# Fitting a minibinder to H-NS from Cupriavidus

A helical surface that mixes exposed hydrophobic side chains with charged ones sets a binder two tasks: covering the greasy patches, and leaving nearby polar groups with either water or a partner. The DNA-binding protein H-NS from Cupriavidus presented such a surface to an 84-residue, three-helix minibinder.

Target sequence: MSESEAAKTAAVAWIREQIDRLGLTFDHLVEAGCFAESEESTDAEPAEPAAPEAPPVAAAPRVVYRNAMGQTWDGTGEYPDWLQRAVNAGQSIDFYRVD

Starting binder: SYARRYLYEKTVEVLSGIKGKVELLAKQFGLDFTDEIETMEDELRAIRSVYENGSDREFRNHVRHIIDVLKNMANRVEETLKAN

A model of the two together, with the target as the first chain:
Amino acid sequence: MSESEAAKTAAVAWIREQIDRLGLTFDHLVEAGCFAESEESTDAEPAEPAAPEAPPVAAAPRVVYRNAMGQTWDGTGEYPDWLQRAVNAGQSIDFYRVD
Amino acid sequence: SYARRYLYEKTVEVLSGIKGKVELLAKQFGLDFTDEIETMEDELRAIRSVYENGSDREFRNHVRHIIDVLKNMANRVEETLKAN
């Protein structure tokens, strides 16, 4: 019999309590309408039409992923360190998509 | 606007407590939560940067990411209990 099982159980309960507190706060604020725009994805494609002659625009690939620190990845090759950390943490790479 | 402040303050409070607990858990369980902590700290830093000028959607997404990491940490500890 190991004391570590009691410590693990207590840790899980504590972490889930933190999740519940933060999640309830988040859900409550969203449901109360405290964050103004709730939908209407006016993802109006910005200014591509009369795009003036952009100088040195190689056929560069689009930025596909961007993290909270502004780092970007074009979606090819191995994951950048920041994206690998997020995946290791259980995040979906879709959270970082910018298209 | 006070909704952002309230949610931000709650997020900081939770993350501060988590950091202390996680260091202890890592030693006791042989688990490494460094990636989770760094990811959540990155998101909290993004919240600060969008606090004044970012959209509500962007703010909410960062908090959602932190909540998702917390869920992953709880799941990993539970799996360790099963793996005994």

All structures and binding outcomes described here came from computational prediction, not from experiment.

In the starting model, binder helices 1 and 3 lay along the target's N-terminal region, from E5 to A36. Binder helix 2 and part of helix 3 met a second patch around the target's M69, R85, A89 and Q91. Each variant carried swaps in the binder and was compared with the running best, initially the starting design.

## E78D + L81K

This pair was predicted to be neutral. Both positions lay late in helix 3. Binder E78 had touched the target's V12 and formed a salt bridge with its R16, whereas the shorter aspartate only grazed them. Binder K81 kept leucine's contact with the target's K8 and added a hydrogen bond to its T9. The loss and gain may have offset each other.

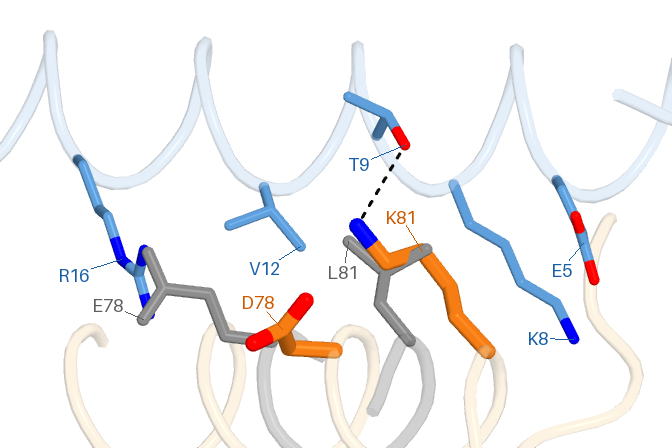
Binder swaps L81K and E78D near target K8, T9, V12 and R16, with old side chains gray, new ones orange and target residues blue. Here and below, any dashes link polar atoms that lie close in one sampled model; the text counts only contacts that most of the models share.

## K21R + L25K

The modelled interaction stayed about as strong. In helix 1, arginine at binder position 21 lay against the target's W14, as lysine had. Binder L25 had covered the target's A11, but its lysine replacement found no lasting partner, suggesting that this small hydrophobic contact was dispensable.

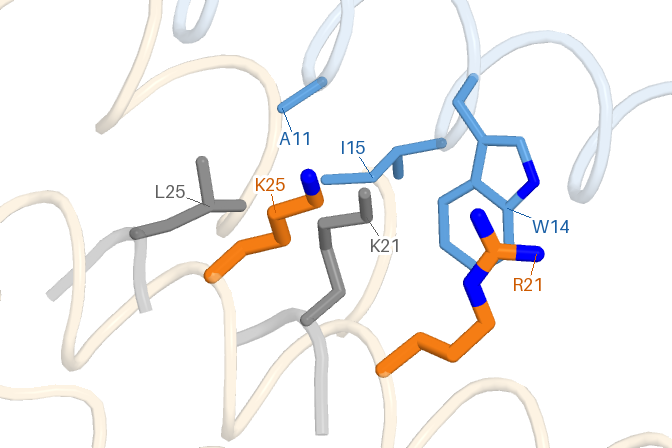
Binder swaps K21R and L25K beside target A11, W14 and I15.

## E13D + T39L

These swaps made little predicted difference. Binder position 13, in helix 1, made no consistent contact with either acid. In helix 2, binder L39 rested against the target's A86 just as threonine had, so the larger hydrophobic side chain reached nothing new.

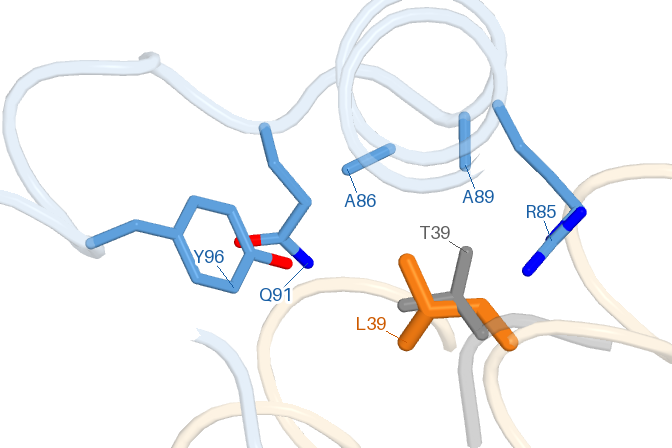
Binder swap T39L with target R85, A86, A89, Q91 and Y96.

## T11K + R60W

The prediction for this pair was neutral. In helix 1, binder T11 had only brushed the target's L22, while lysine reached its T25. In helix 3, binder R60 had lain against the target's F26 and F35, and tryptophan retained only F26. An aromatic ring placed near aromatic partners brought no evident benefit in this combination.

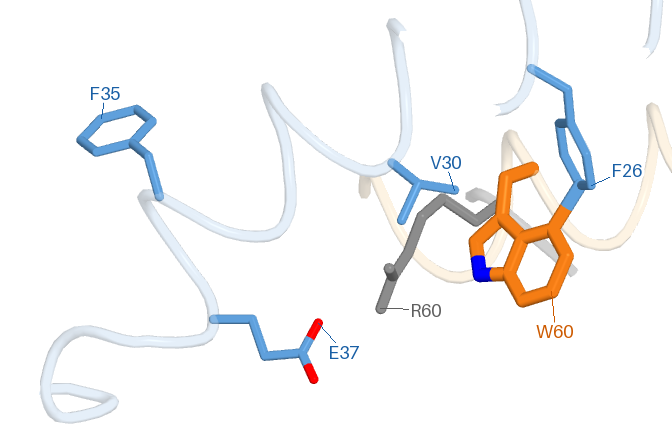
Binder swap R60W among target F26, V30, F35 and E37.

## E78Q

On its own, E78Q left the modelled interaction essentially unchanged. Glutamine has glutamate's length without its charge, and the binder lost its salt bridge to the target's R16 and most of its contact with V12. Together with the aspartate variant, this suggested that the ion pair contributed little, as is common when water competes for both charges.

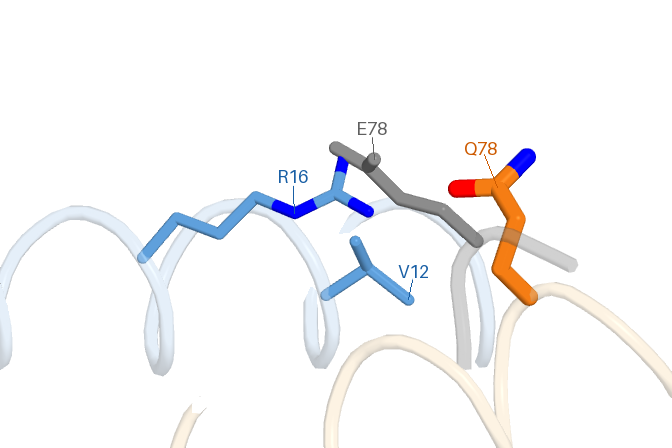
Binder swap E78Q opposite target V12 and R16.

## D56N

This swap was predicted to be neutral. At the start of binder helix 3, asparagine preserved aspartate's contact with the target's F35 and its hydrogen bond to the A36 backbone, and also touched the target's E37. Those contacts evidently did not require a negative charge.

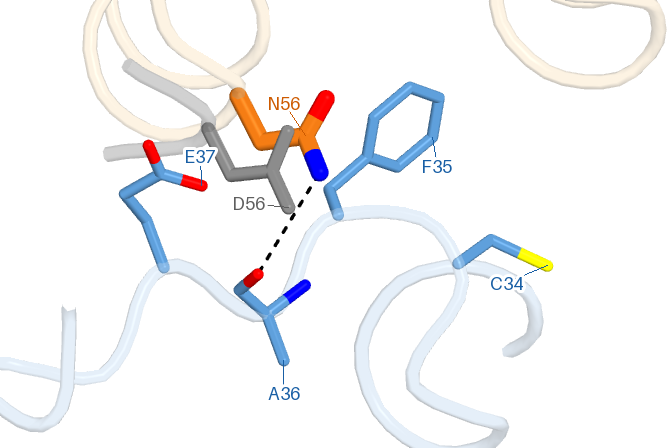
Binder swap D56N beside target C34, F35, A36 and E37.

## L7D

The modelled interaction held roughly steady. Binder L7, in helix 1, had nestled among the target's F26, L29 and F35, and aspartate kept only L29. A charge in such hydrophobic surroundings is usually costly. New contacts appeared farther along the helix, including binder L15 with target L22, but the contacts did not clearly explain the tolerance.

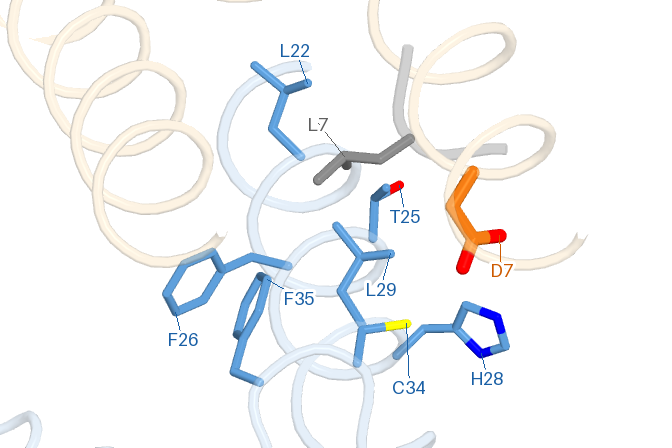
Binder swap L7D near target F26, L29 and F35.

## R4Y

R4Y was predicted to be neutral. Near the start of helix 1, binder R4 had scarcely reached the target's F35, whereas tyrosine settled against it. The pairing was chemically sensible, but binder L7 and F59 already touched that ring, so further coverage may have added little.

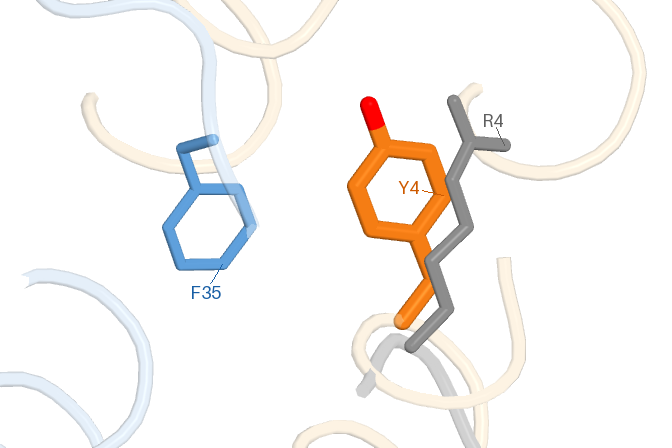
Binder swap R4Y next to target F35.

## V14N

No appreciable change in the modelled interaction followed. Binder V14, midway along helix 1, had touched the target's Q18 and L22, and the polar asparagine held neither. The neighbouring binder L15 picked up the target's L22, which may have compensated.

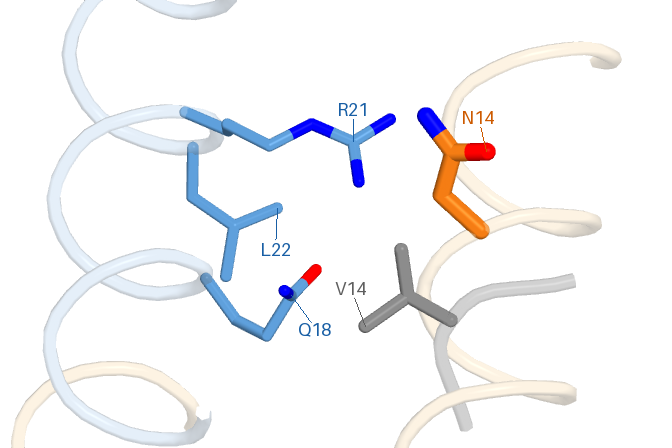
Binder swap V14N with target Q18, R21 and L22.

## V69W

The modelled interaction became much stronger. Binder V69, in helix 3, had touched the target's A89 and Q91, where a helix runs into a loop. Tryptophan kept those contacts and added a hydrogen bond to the A89 backbone. An indole offers both a broad nonpolar face and an NH donor, which plausibly suited a spot with a small side chain and an accessible carbonyl.

Contacts also shifted elsewhere: binder I18 moved from the target's W14 toward I15 and I19, and binder D35 lost its hydrogen bond to the target's N88. The benefit belonged to this single swap, though perhaps not solely to its local contacts. V69W was carried forward as the running best.

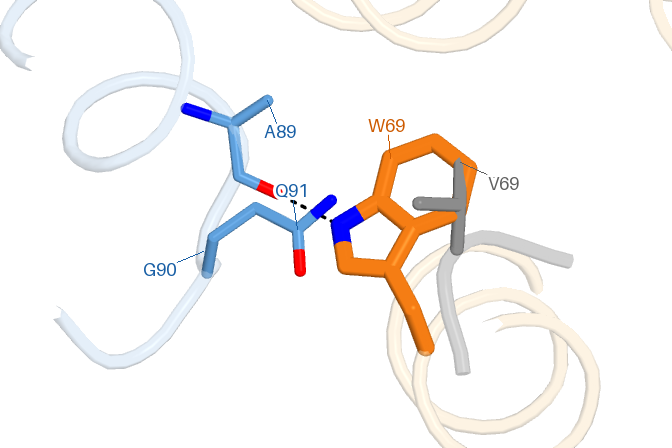
Binder swap V69W against target A89, G90 and Q91.

## K21M + E38L

Added to V69W, this pair was predicted to be strongly beneficial. Binder K21 had been touching the target's W14 and I15, and methionine extended that contact to A11. A flexible, uncharged side chain plausibly fitted this hydrophobic patch better than lysine.

In helix 2, binder E38 still touched the target's R85 but no longer formed the salt bridge seen in the starting design. Leucine kept the contact, perhaps using the nonpolar part of the arginine. Neither swap was tested alone, so the credit could not be divided. Both joined V69W in the running best.

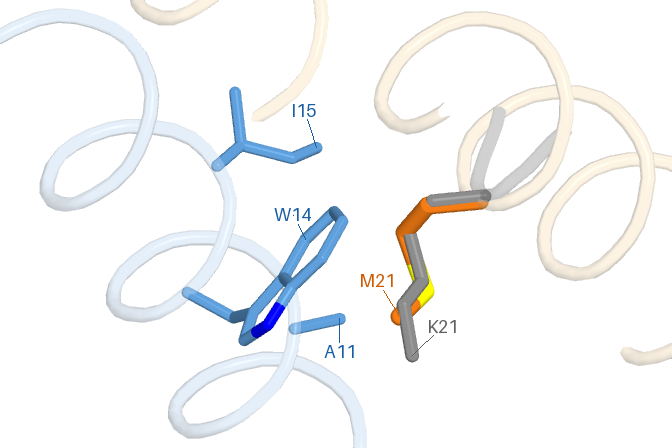
Binder swap K21M against target A11, W14 and I15.

## S49Y + H62Y

The modelled interaction got weaker. Binder S49, in helix 2, had hydrogen-bonded to the backbone of the target's A68; tyrosine gave up that bond and leaned on the target's M69. In helix 3, binder Y62 maintained histidine's contact with the target's F95, while binder H65 lost touch with the target's Q91. This variant alone could not show which swap was responsible.

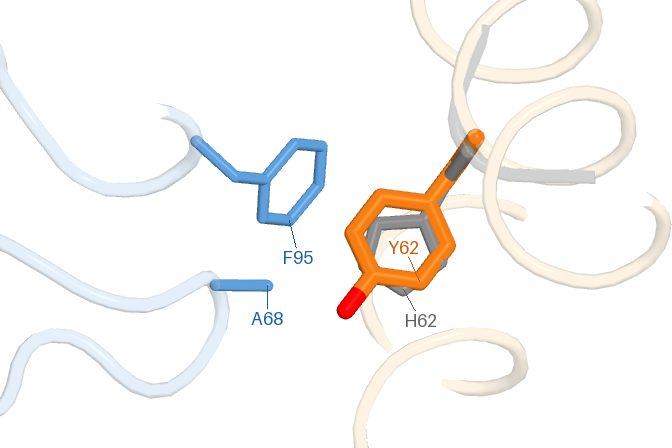
Binder swap H62Y near target A68 and F95.

## S49Y + T80K

This combination was predicted to be deleterious. Binder Y49 touched the target's A68 and M69, again without serine's backbone hydrogen bond. Binder position 80, late in helix 3, had no persistent partner on the target as either threonine or lysine, which made position 49 the likelier cause.

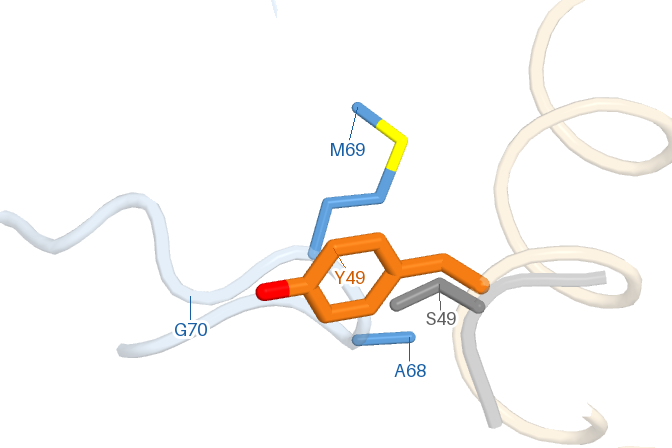
Binder swap S49Y beside target A68, M69 and G70.

## R76M

R76M was neutral in the prediction. Binder R76, in helix 3, had hydrogen-bonded to the backbone of the target's N88 and touched its A89. Methionine lacked that bond but lay against the target's A89 and G90, while binder D35 regained its hydrogen bond to N88. Binder S49 also lost its bond to the target's A68, with no net penalty. The running best was kept.

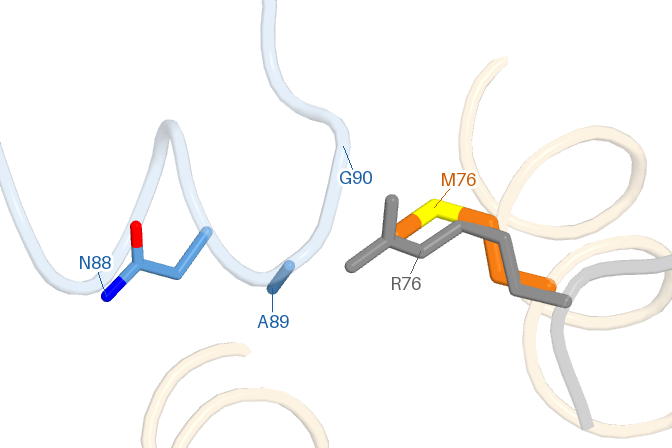
Binder swap R76M along target N88, A89 and G90.

## I18L + H62N

These swaps greatly weakened the modelled interaction. In helix 1, binder L18 retained isoleucine's contacts with the target's I15, Q18 and I19 and added W14, although binder M21 lost the target's A11. Binder N62 only skimmed the target's A68 and F95, where histidine had rested on F95. Losing that ring contact was a plausible cause, but leucine's different branching could also have disturbed the fit.

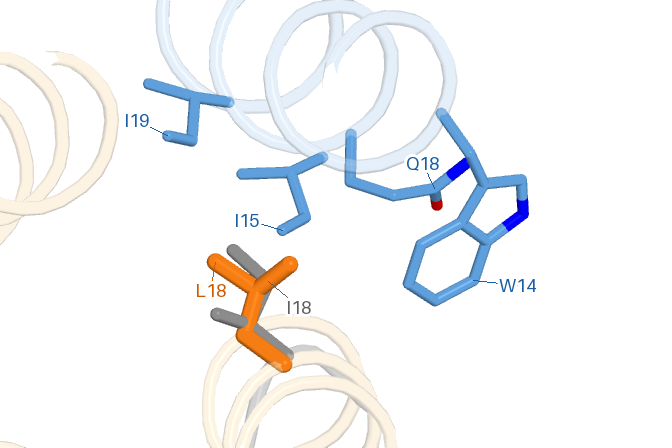
Binder swap I18L among target W14, I15, Q18 and I19.

## L7K + E43A

The pair was predicted to be strongly deleterious. Binder K7 kept the target's F26 but lost L29 and F35, and binder A3, R4 and Y6 lost their nearby contacts. In helix 2, alanine removed binder E43's hydrogen bond to the target's Q91. Since L7D had been tolerated in the starting design, a charge at position 7 was not a sufficient explanation. The lost hydrogen bond, lysine's particular shape and charge, or the altered background could each have mattered.

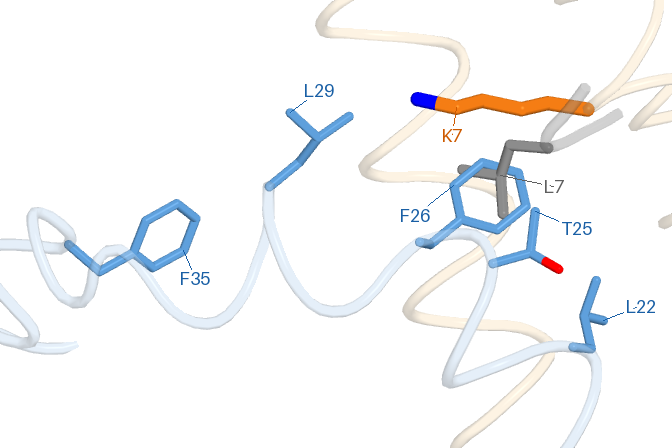
Binder swap L7K near target F26, L29 and F35.

## V22I + D42P

Here the modelled interaction became far weaker. Binder position 22, in helix 1, made only glancing contact with the target's I15 as valine or isoleucine. Proline at binder position 42 abolished aspartate's salt bridge with the target's R85. Proline also lacks the backbone NH that a helix needs, and binder D35 and S49 lost contacts on either side of it. A disturbed helix 2 was therefore a likely explanation, although D42P was not tested alone.

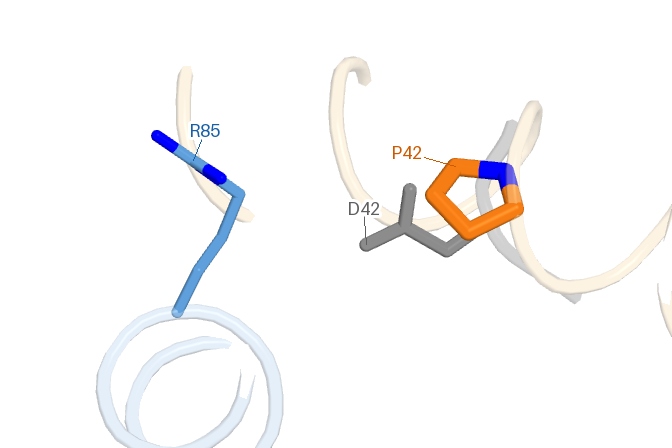
Binder swap D42P opposite target R85.

## S49Y

Alone, S49Y was predicted to be deleterious. Tyrosine touched the target's A68 but did not reproduce serine's hydrogen bond to its backbone. This swap was thus enough to cause a decline, and may have accounted for both earlier pairs containing it. Because that bond had also vanished in the neutral R76M variant, tyrosine's bulk probably mattered too.

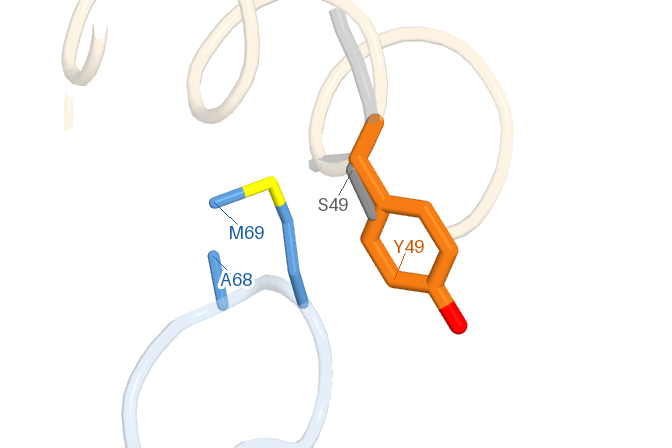
Binder swap S49Y next to target A68 and M69.

## The final design: K21M + E38L + V69W

The best design overall carried these three swaps. Its modelled interaction was much stronger than that of the starting design, and its interface was predicted with confidence.

Final binder: SYARRYLYEKTVEVLSGIKGMVELLAKQFGLDFTDEILTMEDELRAIRSVYENGSDREFRNHVRHIIDWLKNMANRVEETLKAN

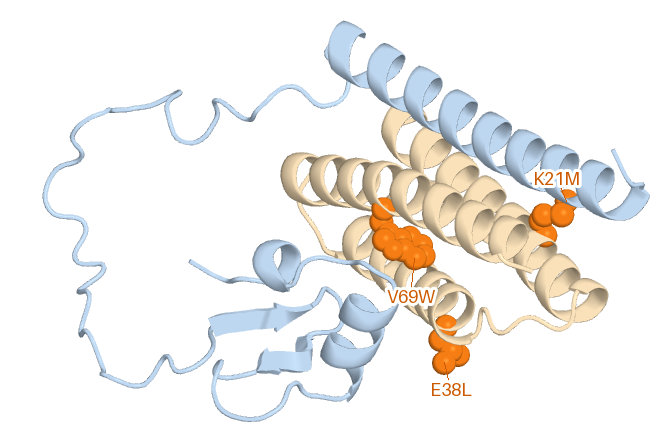
The whole final complex, with the target pale blue, the binder pale orange and the side chains that differ from the start as orange spheres.

## What this target wants from a binder

The predictions most clearly favored tryptophan at binder position 69, covering the target's A89 and Q91 while hydrogen-bonding to the backbone. They also favored, as a pair, uncharged hydrophobic side chains at binder positions 21 and 38: methionine against the target's A11, W14 and I15, and leucine against its R85.

Around these, the predictions favored keeping a small polar serine at binder position 49, by the target's A68 backbone. Less certainly, because the evidence came from paired swaps, they favored retaining binder L7 and I18 on the target's hydrophobic N-terminal surface, H62 against its F95, and the acidic D42 and E43 as partners for its R85 and Q91. Binder positions 4, 14, 56, 76 and 78 tolerated the single swaps tried.

The predictions argued against tyrosine at binder position 49 and, more tentatively, against proline within helix 2 or losing the ring at position 62. Extra bulk was favored at position 69, where it came with a backbone hydrogen bond, and disfavored at position 49, where it replaced one.